# Side-chain choices in a minibinder for a Bacillota phosphoesterase

The target is a phosphoesterase from Bacillota.

Target sequence: MRVGILSDSHGNLKRAEQAVRRMGQLDLLLHAGDYYEDALLLADGCGVEVKGVAGNCDRFAPGPEEQILEVEGYRIYLTHGHLFGVKRGLERLAERAGKVGASIVIYGHTHVPLKKVANGVLYLNPGSIAWPRITGRPGFAVLEFRRSGFSAEIYEL

Starting binder sequence: SEFMFRLNVYRKVRKMLRKRELVIIKPKIKRDKKGAYALFKARGKDGKIRYFKYDVKTKKLRRIK

Predicted structure:
Amino acid sequence: MRVGILSDSHGNLKRAEQAVRRMGQLDLLLHAGDYYEDALLLADGCGVEVKGVAGNCDRFAPGPEEQILEVEGYRIYLTHGHLFGVKRGLERLAERAGKVGASIVIYGHTHVPLKKVANGVLYLNPGSIAWPRITGRPGFAVLEFRRSGFSAEIYEL
Amino acid sequence: SEFMFRLNVYRKVRKMLRKRELVIIKPKIKRDKKGAYALFKARGKDGKIRYFKYDVKTKKLRRIK
Repeated sequence: MRVGILSDSHGNLKRAEQAVRRMGQLDLLLHAGDYYEDALLLADGCGVEVKGVAGNCDRFAPGPEEQILEVEGYRIYLTHGHLFGVKRGLERLAERAGKVGASIVIYGHTHVPLKKVANGVLYLNPGSIAWPRITGRPGFAVLEFRRSGFSAEIYEL
Repeated sequence: SEFMFRLNVYRKVRKMLRKRELVIIKPKIKRDKKGAYALFKARGKDGKIRYFKYDVKTKKLRRIK
């Protein structure tokens, strides 16, 4: 099972589409916010189920602040991260992940890709599809689930 | 491709709606004998939902509710 991951697309639907094409075959697409509207528009345009959350730049059309998904026996916690101060560290996000029993935490907000395992939990930020930091490139991620586990990879667009 | 067609329509409509300080909360593409059109639910600062129709051929956006 393959899960695509985007974040912080900020209305750049052309790049979002390019990323989805690069991911290849997907069973699910996740969008970690900014903008939740982009996830809705991608869901209508692509042949894959899309789940999204509201980010800090989402106005007037509040999506959910979080999603808790069960995928191949793993619990995925999807949030934008702004409510947990992720620009200053992952401690508050990790507290929430522990309370919900997540194995995988997907977030955005920082526009900086990150793949980190702490206390048996994977933290995955694909970076920004629209506005990476000055020295970075647009990014996306893919989770691939197998019988004996999963792999996570971050890609540059 | 159909994917790019839909996204291009949504990009154009979003640009128009942002001038009115509205965001899309539900898009839908439909087709009839006259061509493709899009229906949108949109929300603004006041929290109220507005409905729009965008005609792809004429490029006209109009409020329907």

All structures and outcomes here are computed predictions, with no experiment behind them.

## The binder's helix and neighbouring strand

What does L7->I/R11->I do to the starting binder, our first reference? In the binder's helix, L7 rests against target L13, E17 and L42, while R11 only grazes target L13.

The modelled interaction gets stronger, and this variant becomes the reference. I7 keeps target L13 and E17 but loses L42, I11 packs against target L13 and K14, and binder P27 now reaches target D44. Replacing a positive charge near target K14 with a hydrophobic group plausibly helps, though neither substitution is tested alone.

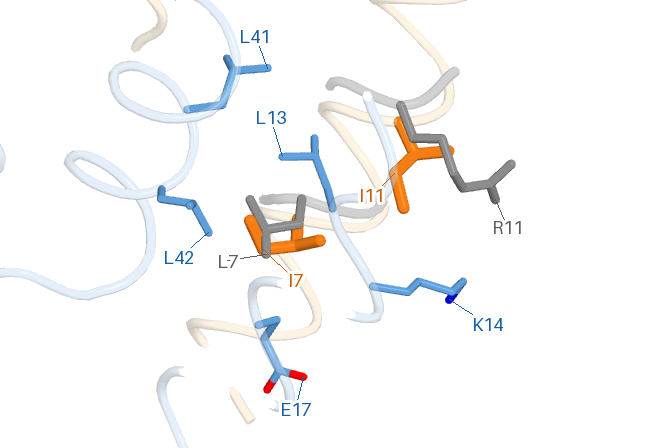
L7->I/R11->I beside target L13, K14, E17, L41 and L42, with old side chains gray, new ones orange and target residues blue. The close-ups each come from a single predicted structure, whose polar contacts are dashed; a bond that most other predictions lack is treated as absent in the text.

How does the binder fare with F3->L/K28->R? Its helix residue F3 nestles among target E17, V20, L42, G45 and C46, and K28, on its first strand, brushes target D44.

Predicted affinity decreases, so the reference stays. L3 retains only target E17 and G45, while R28 remains as peripheral as the lysine. The likelier cause is that leucine cannot fill the hydrophobic patch covered by the ring.

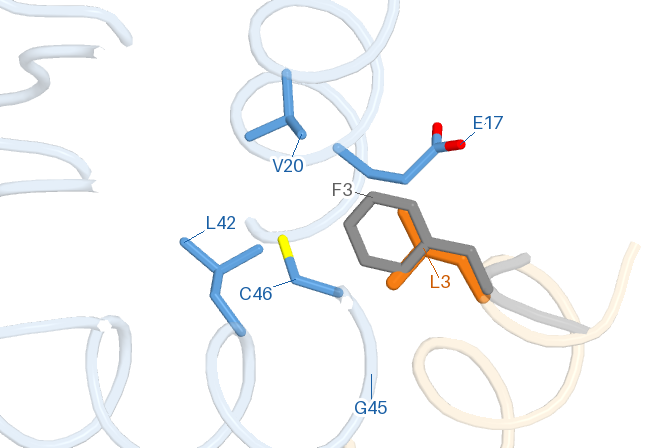
F3->L with target E17, V20, L42, G45 and C46.

What follows from I29->V? This position on the binder's first strand makes only glancing contact with target D44.

The prediction is essentially unchanged, and I29 is kept. Valine skims target D44 in the same way, suggesting that the missing methyl group does little at the interface.

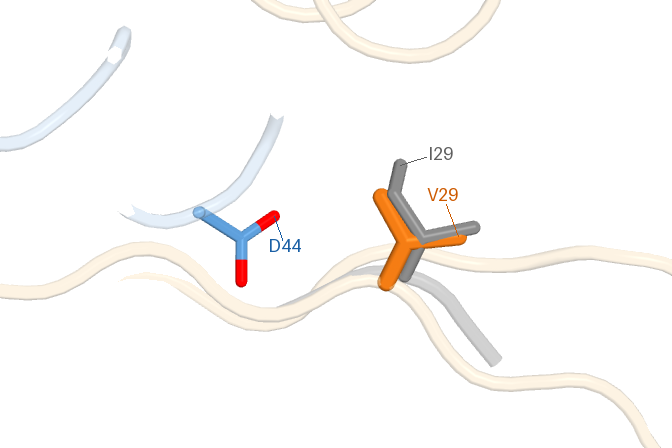
I29->V near target D44.

What happens with I24->L? Binder I24, on the same strand, forms a backbone hydrogen bond to target E37 and lies against E37 and L41.

The substitution is expected to reduce affinity sharply and is dropped. No reliable bound arrangement emerges, so there are no new contacts to read. Isoleucine branches next to the backbone and favors strands, so it may support both the hydrogen bond and the packing in a way its isomer cannot.

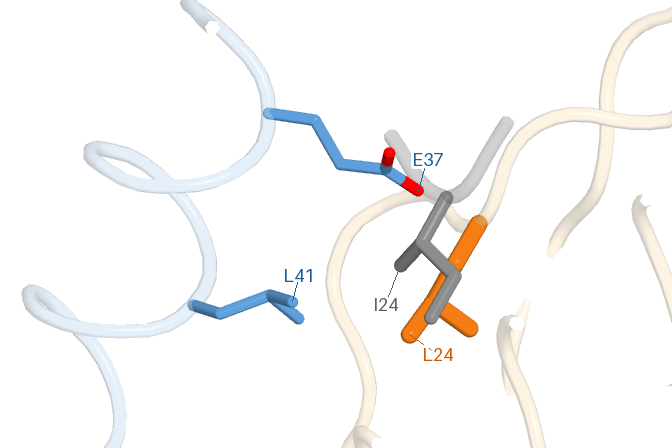
I24->L with target E37 and L41.

Where does I11->K/P27->M lead? Binder I11 meets target L13 and K14 from the helix, and binder P27 meets target L41 and D44 from the first strand.

This pair comes out far behind in the prediction, and the reference holds. The binder can no longer be placed with confidence. Lysine may be repelled by target K14, and losing proline may loosen the strand, but this round cannot separate those effects.

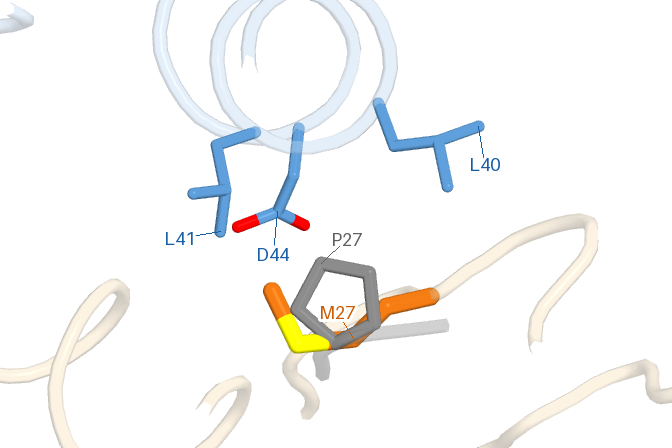
P27->M with target L40, L41 and D44.

What is the effect of L22->M/K28->V? Binder L22 lies in a loop with no lasting target contact, and binder K28 sits at the edge of target D44.

The modelled interaction gets weaker, and neither substitution is kept. Neither new side chain touches the target consistently, so the contacts offer little explanation.

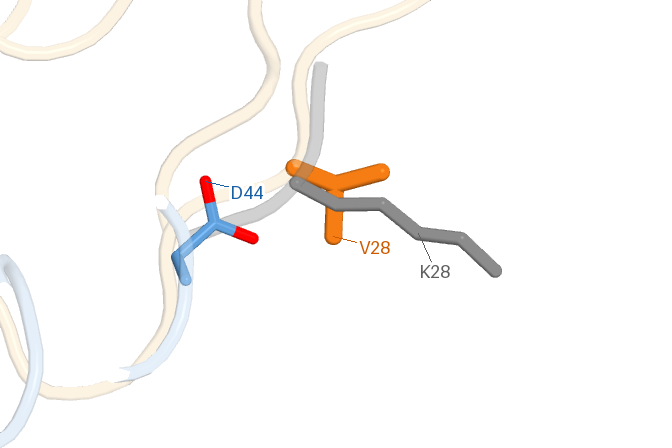
K28->V near target D44.

How does the binder's helix respond to I7->E/R14->I? I7 leans on target L13 and E17. R14 lies against target G11, L13 and E37 and forms salt bridges with target E37 and D38.

Predicted affinity decreases steeply, leaving the reference in place. With no dependable bound structure, the reason must be inferred. Glutamate would bring a negative charge close to target E17, and isoleucine cannot replace arginine's salt bridges, so either change could be responsible.

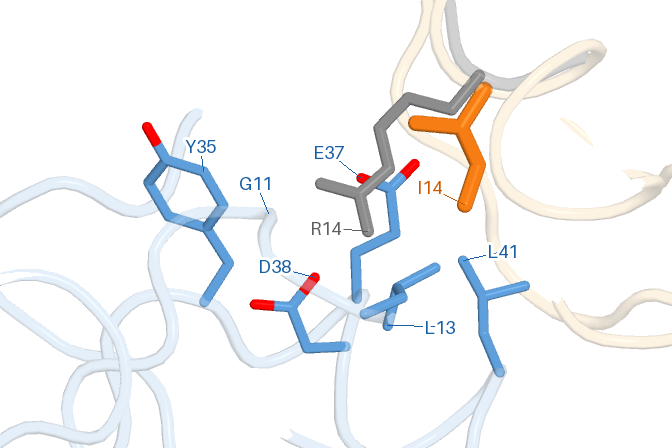
R14->I, with the variant laid onto the reference's pose, beside target G11, L13, Y35, E37, D38 and L41.

What about M4->T, near the start of the binder's helix? The methionine rests against target E17.

Threonine comes out ahead in the prediction and joins the reference. It still touches target E17 and adds hydrogen bonds to target E17 and R21, while binder P27 shifts from target D44 to L40. A small hydroxyl-bearing side chain probably suits this charged patch better than a long nonpolar one.

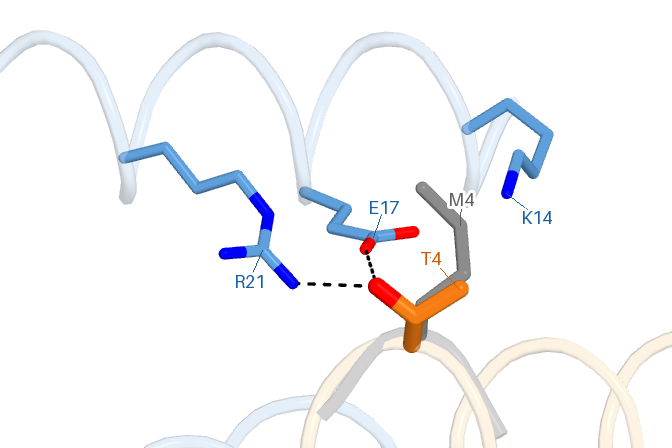
M4->T with target K14, E17 and R21.

## The binder's two strands

What does P27->K bring? On the binder's first strand, P27 now sits against target L40 and L41.

The modelled interaction gets weaker, so proline stays. Lysine keeps both contacts, reaches target D44 and donates a hydrogen bond to the backbone of target L40. Those additions do not explain the result; perhaps proline's rigidity is worth more than the reach of a flexible side chain.

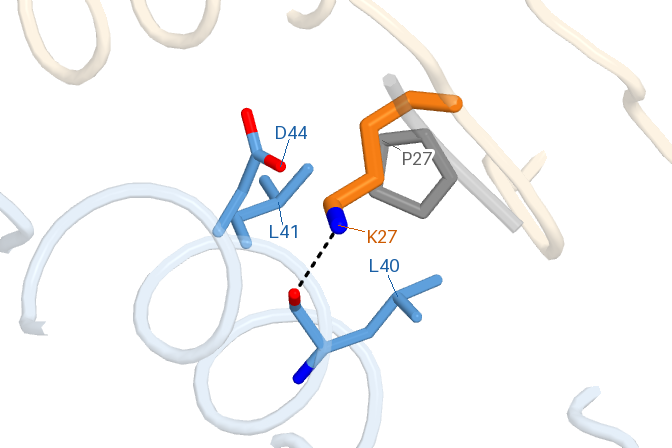
P27->K with target L40, L41 and D44.

How does F40->I play out? Binder F40 belongs to the second strand and has no persistent contact with the target.

Predicted affinity increases, and I40 is carried forward. It has no persistent target contact either, but binder I25 now packs against target P62. The effect may be indirect, through a change in how the binder's strands settle.

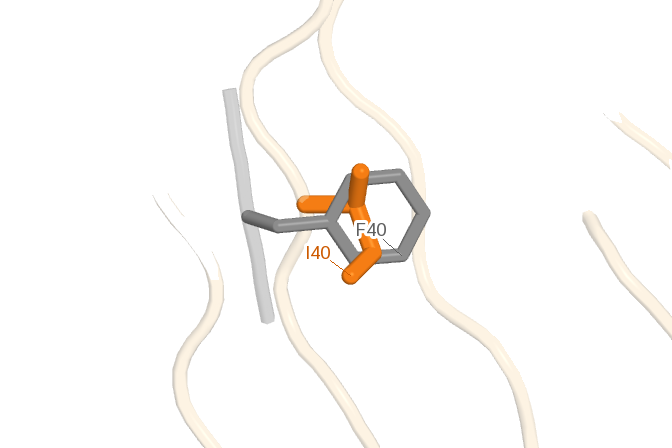
F40->I, with no target residue close enough to be drawn.

## Polar contacts at the N-terminus and along the helix

What comes of S1->Q? The binder's first residue forms a hydrogen bond with target R21.

The two designs come out about level in the prediction, and serine remains. Glutamine only brushes target R21, which suggests that the hydrogen bond at this probably mobile chain end contributes little.

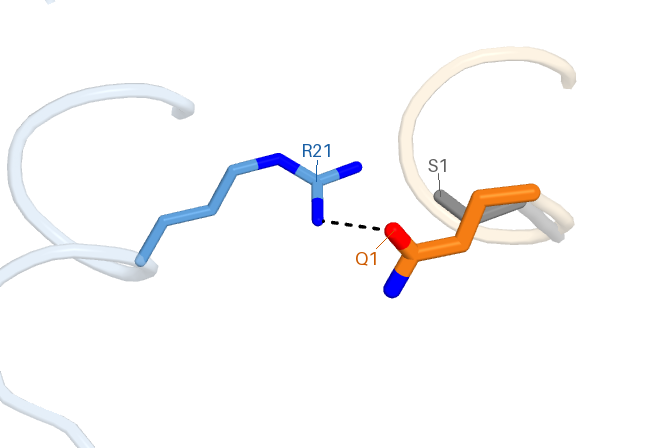
S1->Q near target R21.

What does Y10->F change? In the binder's helix, Y10 lies against target L41 and D44 and forms a hydrogen bond with D44.

Removing the hydroxyl is expected to reduce affinity, so tyrosine is retained. The ring keeps both packing partners but the hydrogen bond is gone, and binder I25 moves from target P62 to A61. The lost bond is the simplest explanation.

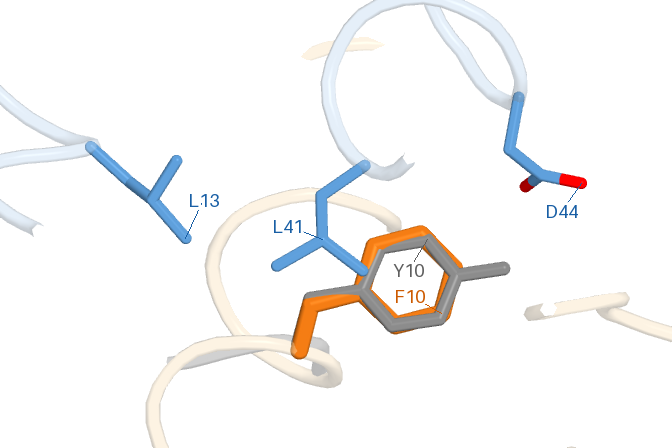
Y10->F with target L13, L41 and D44.

How does T4->D compare with the reference? Binder T4 links the helix to target E17 and R21 through hydrogen bonds.

Predicted affinity holds about steady, and T4 stays. Aspartate forms a salt bridge with target K14, touches target E17 and makes a backbone hydrogen bond to it, while binder I7 regains target L42. These gains may be offset by losing the bond to target R21 and placing a like charge beside E17.

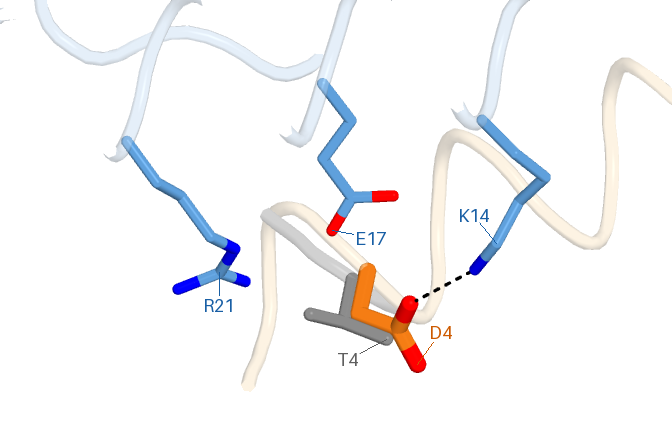
T4->D with target K14, E17 and R21.

## The first strand and the loop leading into it

What results from I24->L/I25->F in the binder's first strand? I24 has its backbone hydrogen bond to target E37 and its packing against E37 and L41, while I25 touches target P62.

The modelled interaction gets much weaker, and the pair is discarded. L24 keeps only target L41, F25 leaves target P62 and just grazes L40, and binder P27 loses target L40. The strand appears to slip out of place. Since I24->L alone also fares very poorly, it could account for this round, leaving the role of F25 uncertain.

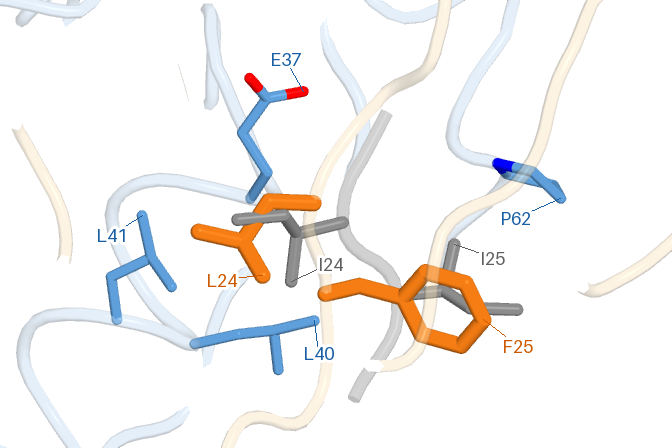
I24->L/I25->F with target E37, L40, L41 and P62.

What happens in the binder's loop with E21->D? The glutamate makes only light contact with target F60.

There is no clear change in predicted affinity, so E21 is kept. Aspartate forms a salt bridge with target R59, and binder R43 gains contact with target F60. A salt bridge at the rim may only just repay the cost of drawing its charges away from water.

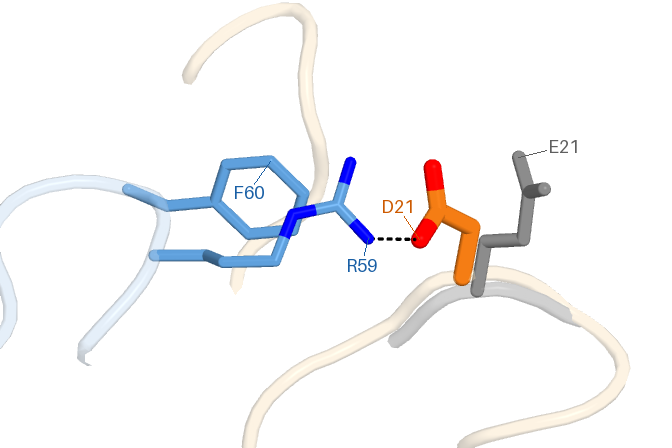
E21->D with target R59 and F60.

How does I25->M turn out? Binder I25, in the first strand, rests on target P62.

Methionine comes out behind in the prediction and is not adopted. It also touches target P62, so the contacts do not reveal why. The stiffer, branched isoleucine may hold the strand's shape better.

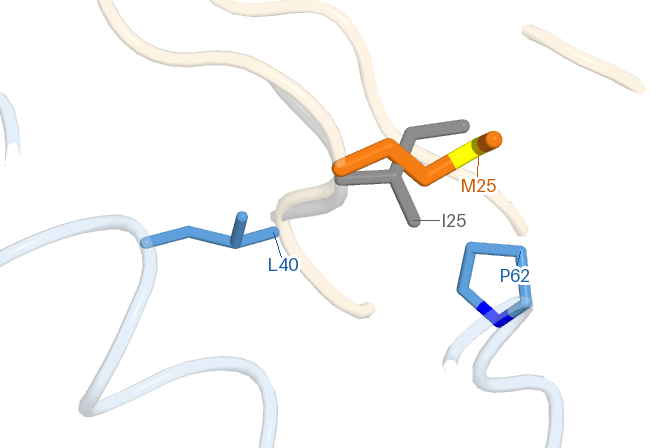
I25->M with target L40 and P62.

## The whole interface

The best design overall carries M4->T/L7->I/R11->I/F40->I and comes out far ahead of the start in the prediction, with a confidently modelled interface.

Final binder sequence: SEFTFRINVYIKVRKMLRKRELVIIKPKIKRDKKGAYALIKARGKDGKIRYFKYDVKTKKLRRIK

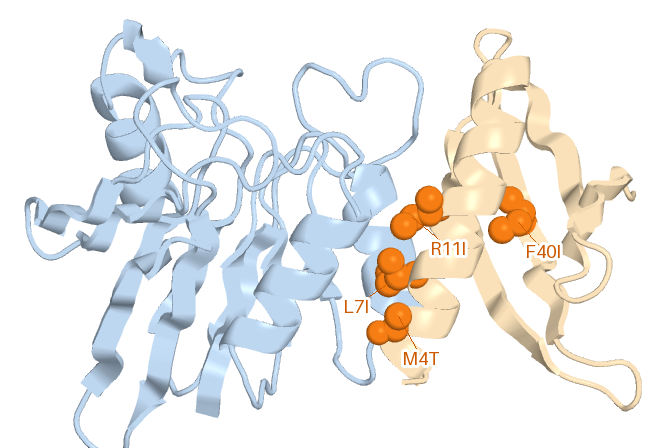
The final complex, with the target pale blue, the binder pale orange and side chains that differ from the start as orange spheres.

Along the binder's helix, the predictions favor a mix of hydrophobic packing and well-placed polar groups. Phenylalanine at position 3 covers target V20, L42 and C46, and isoleucines at 7 and 11, introduced together, meet target L13. Position 4 suits a small polar residue, threonine or aspartate, facing the charged patch around target E17. Tyrosine at 10 supplies a hydroxyl for target D44, and arginine at 14 pairs with target E37 and D38.

On the binder's strands, the predictions favor isoleucine at 24 most clearly, against target E37 and L41. They also prefer isoleucine at 25 beside target P62, proline at 27 against target L40 and L41, and isoleucine at 40, away from the interface. Binder positions 1, 21 and 29 tolerate the substitutions tried.

The predictions argue against leucine at binder position 24, phenylalanine at 10, and the flexible methionine at 25 or lysine at 27. Paired substitutions also caution, less decisively, against shrinking binder F3, putting charges at 7 or 11, or removing binder R14. An added hydrogen bond or salt bridge does not by itself ensure higher predicted affinity.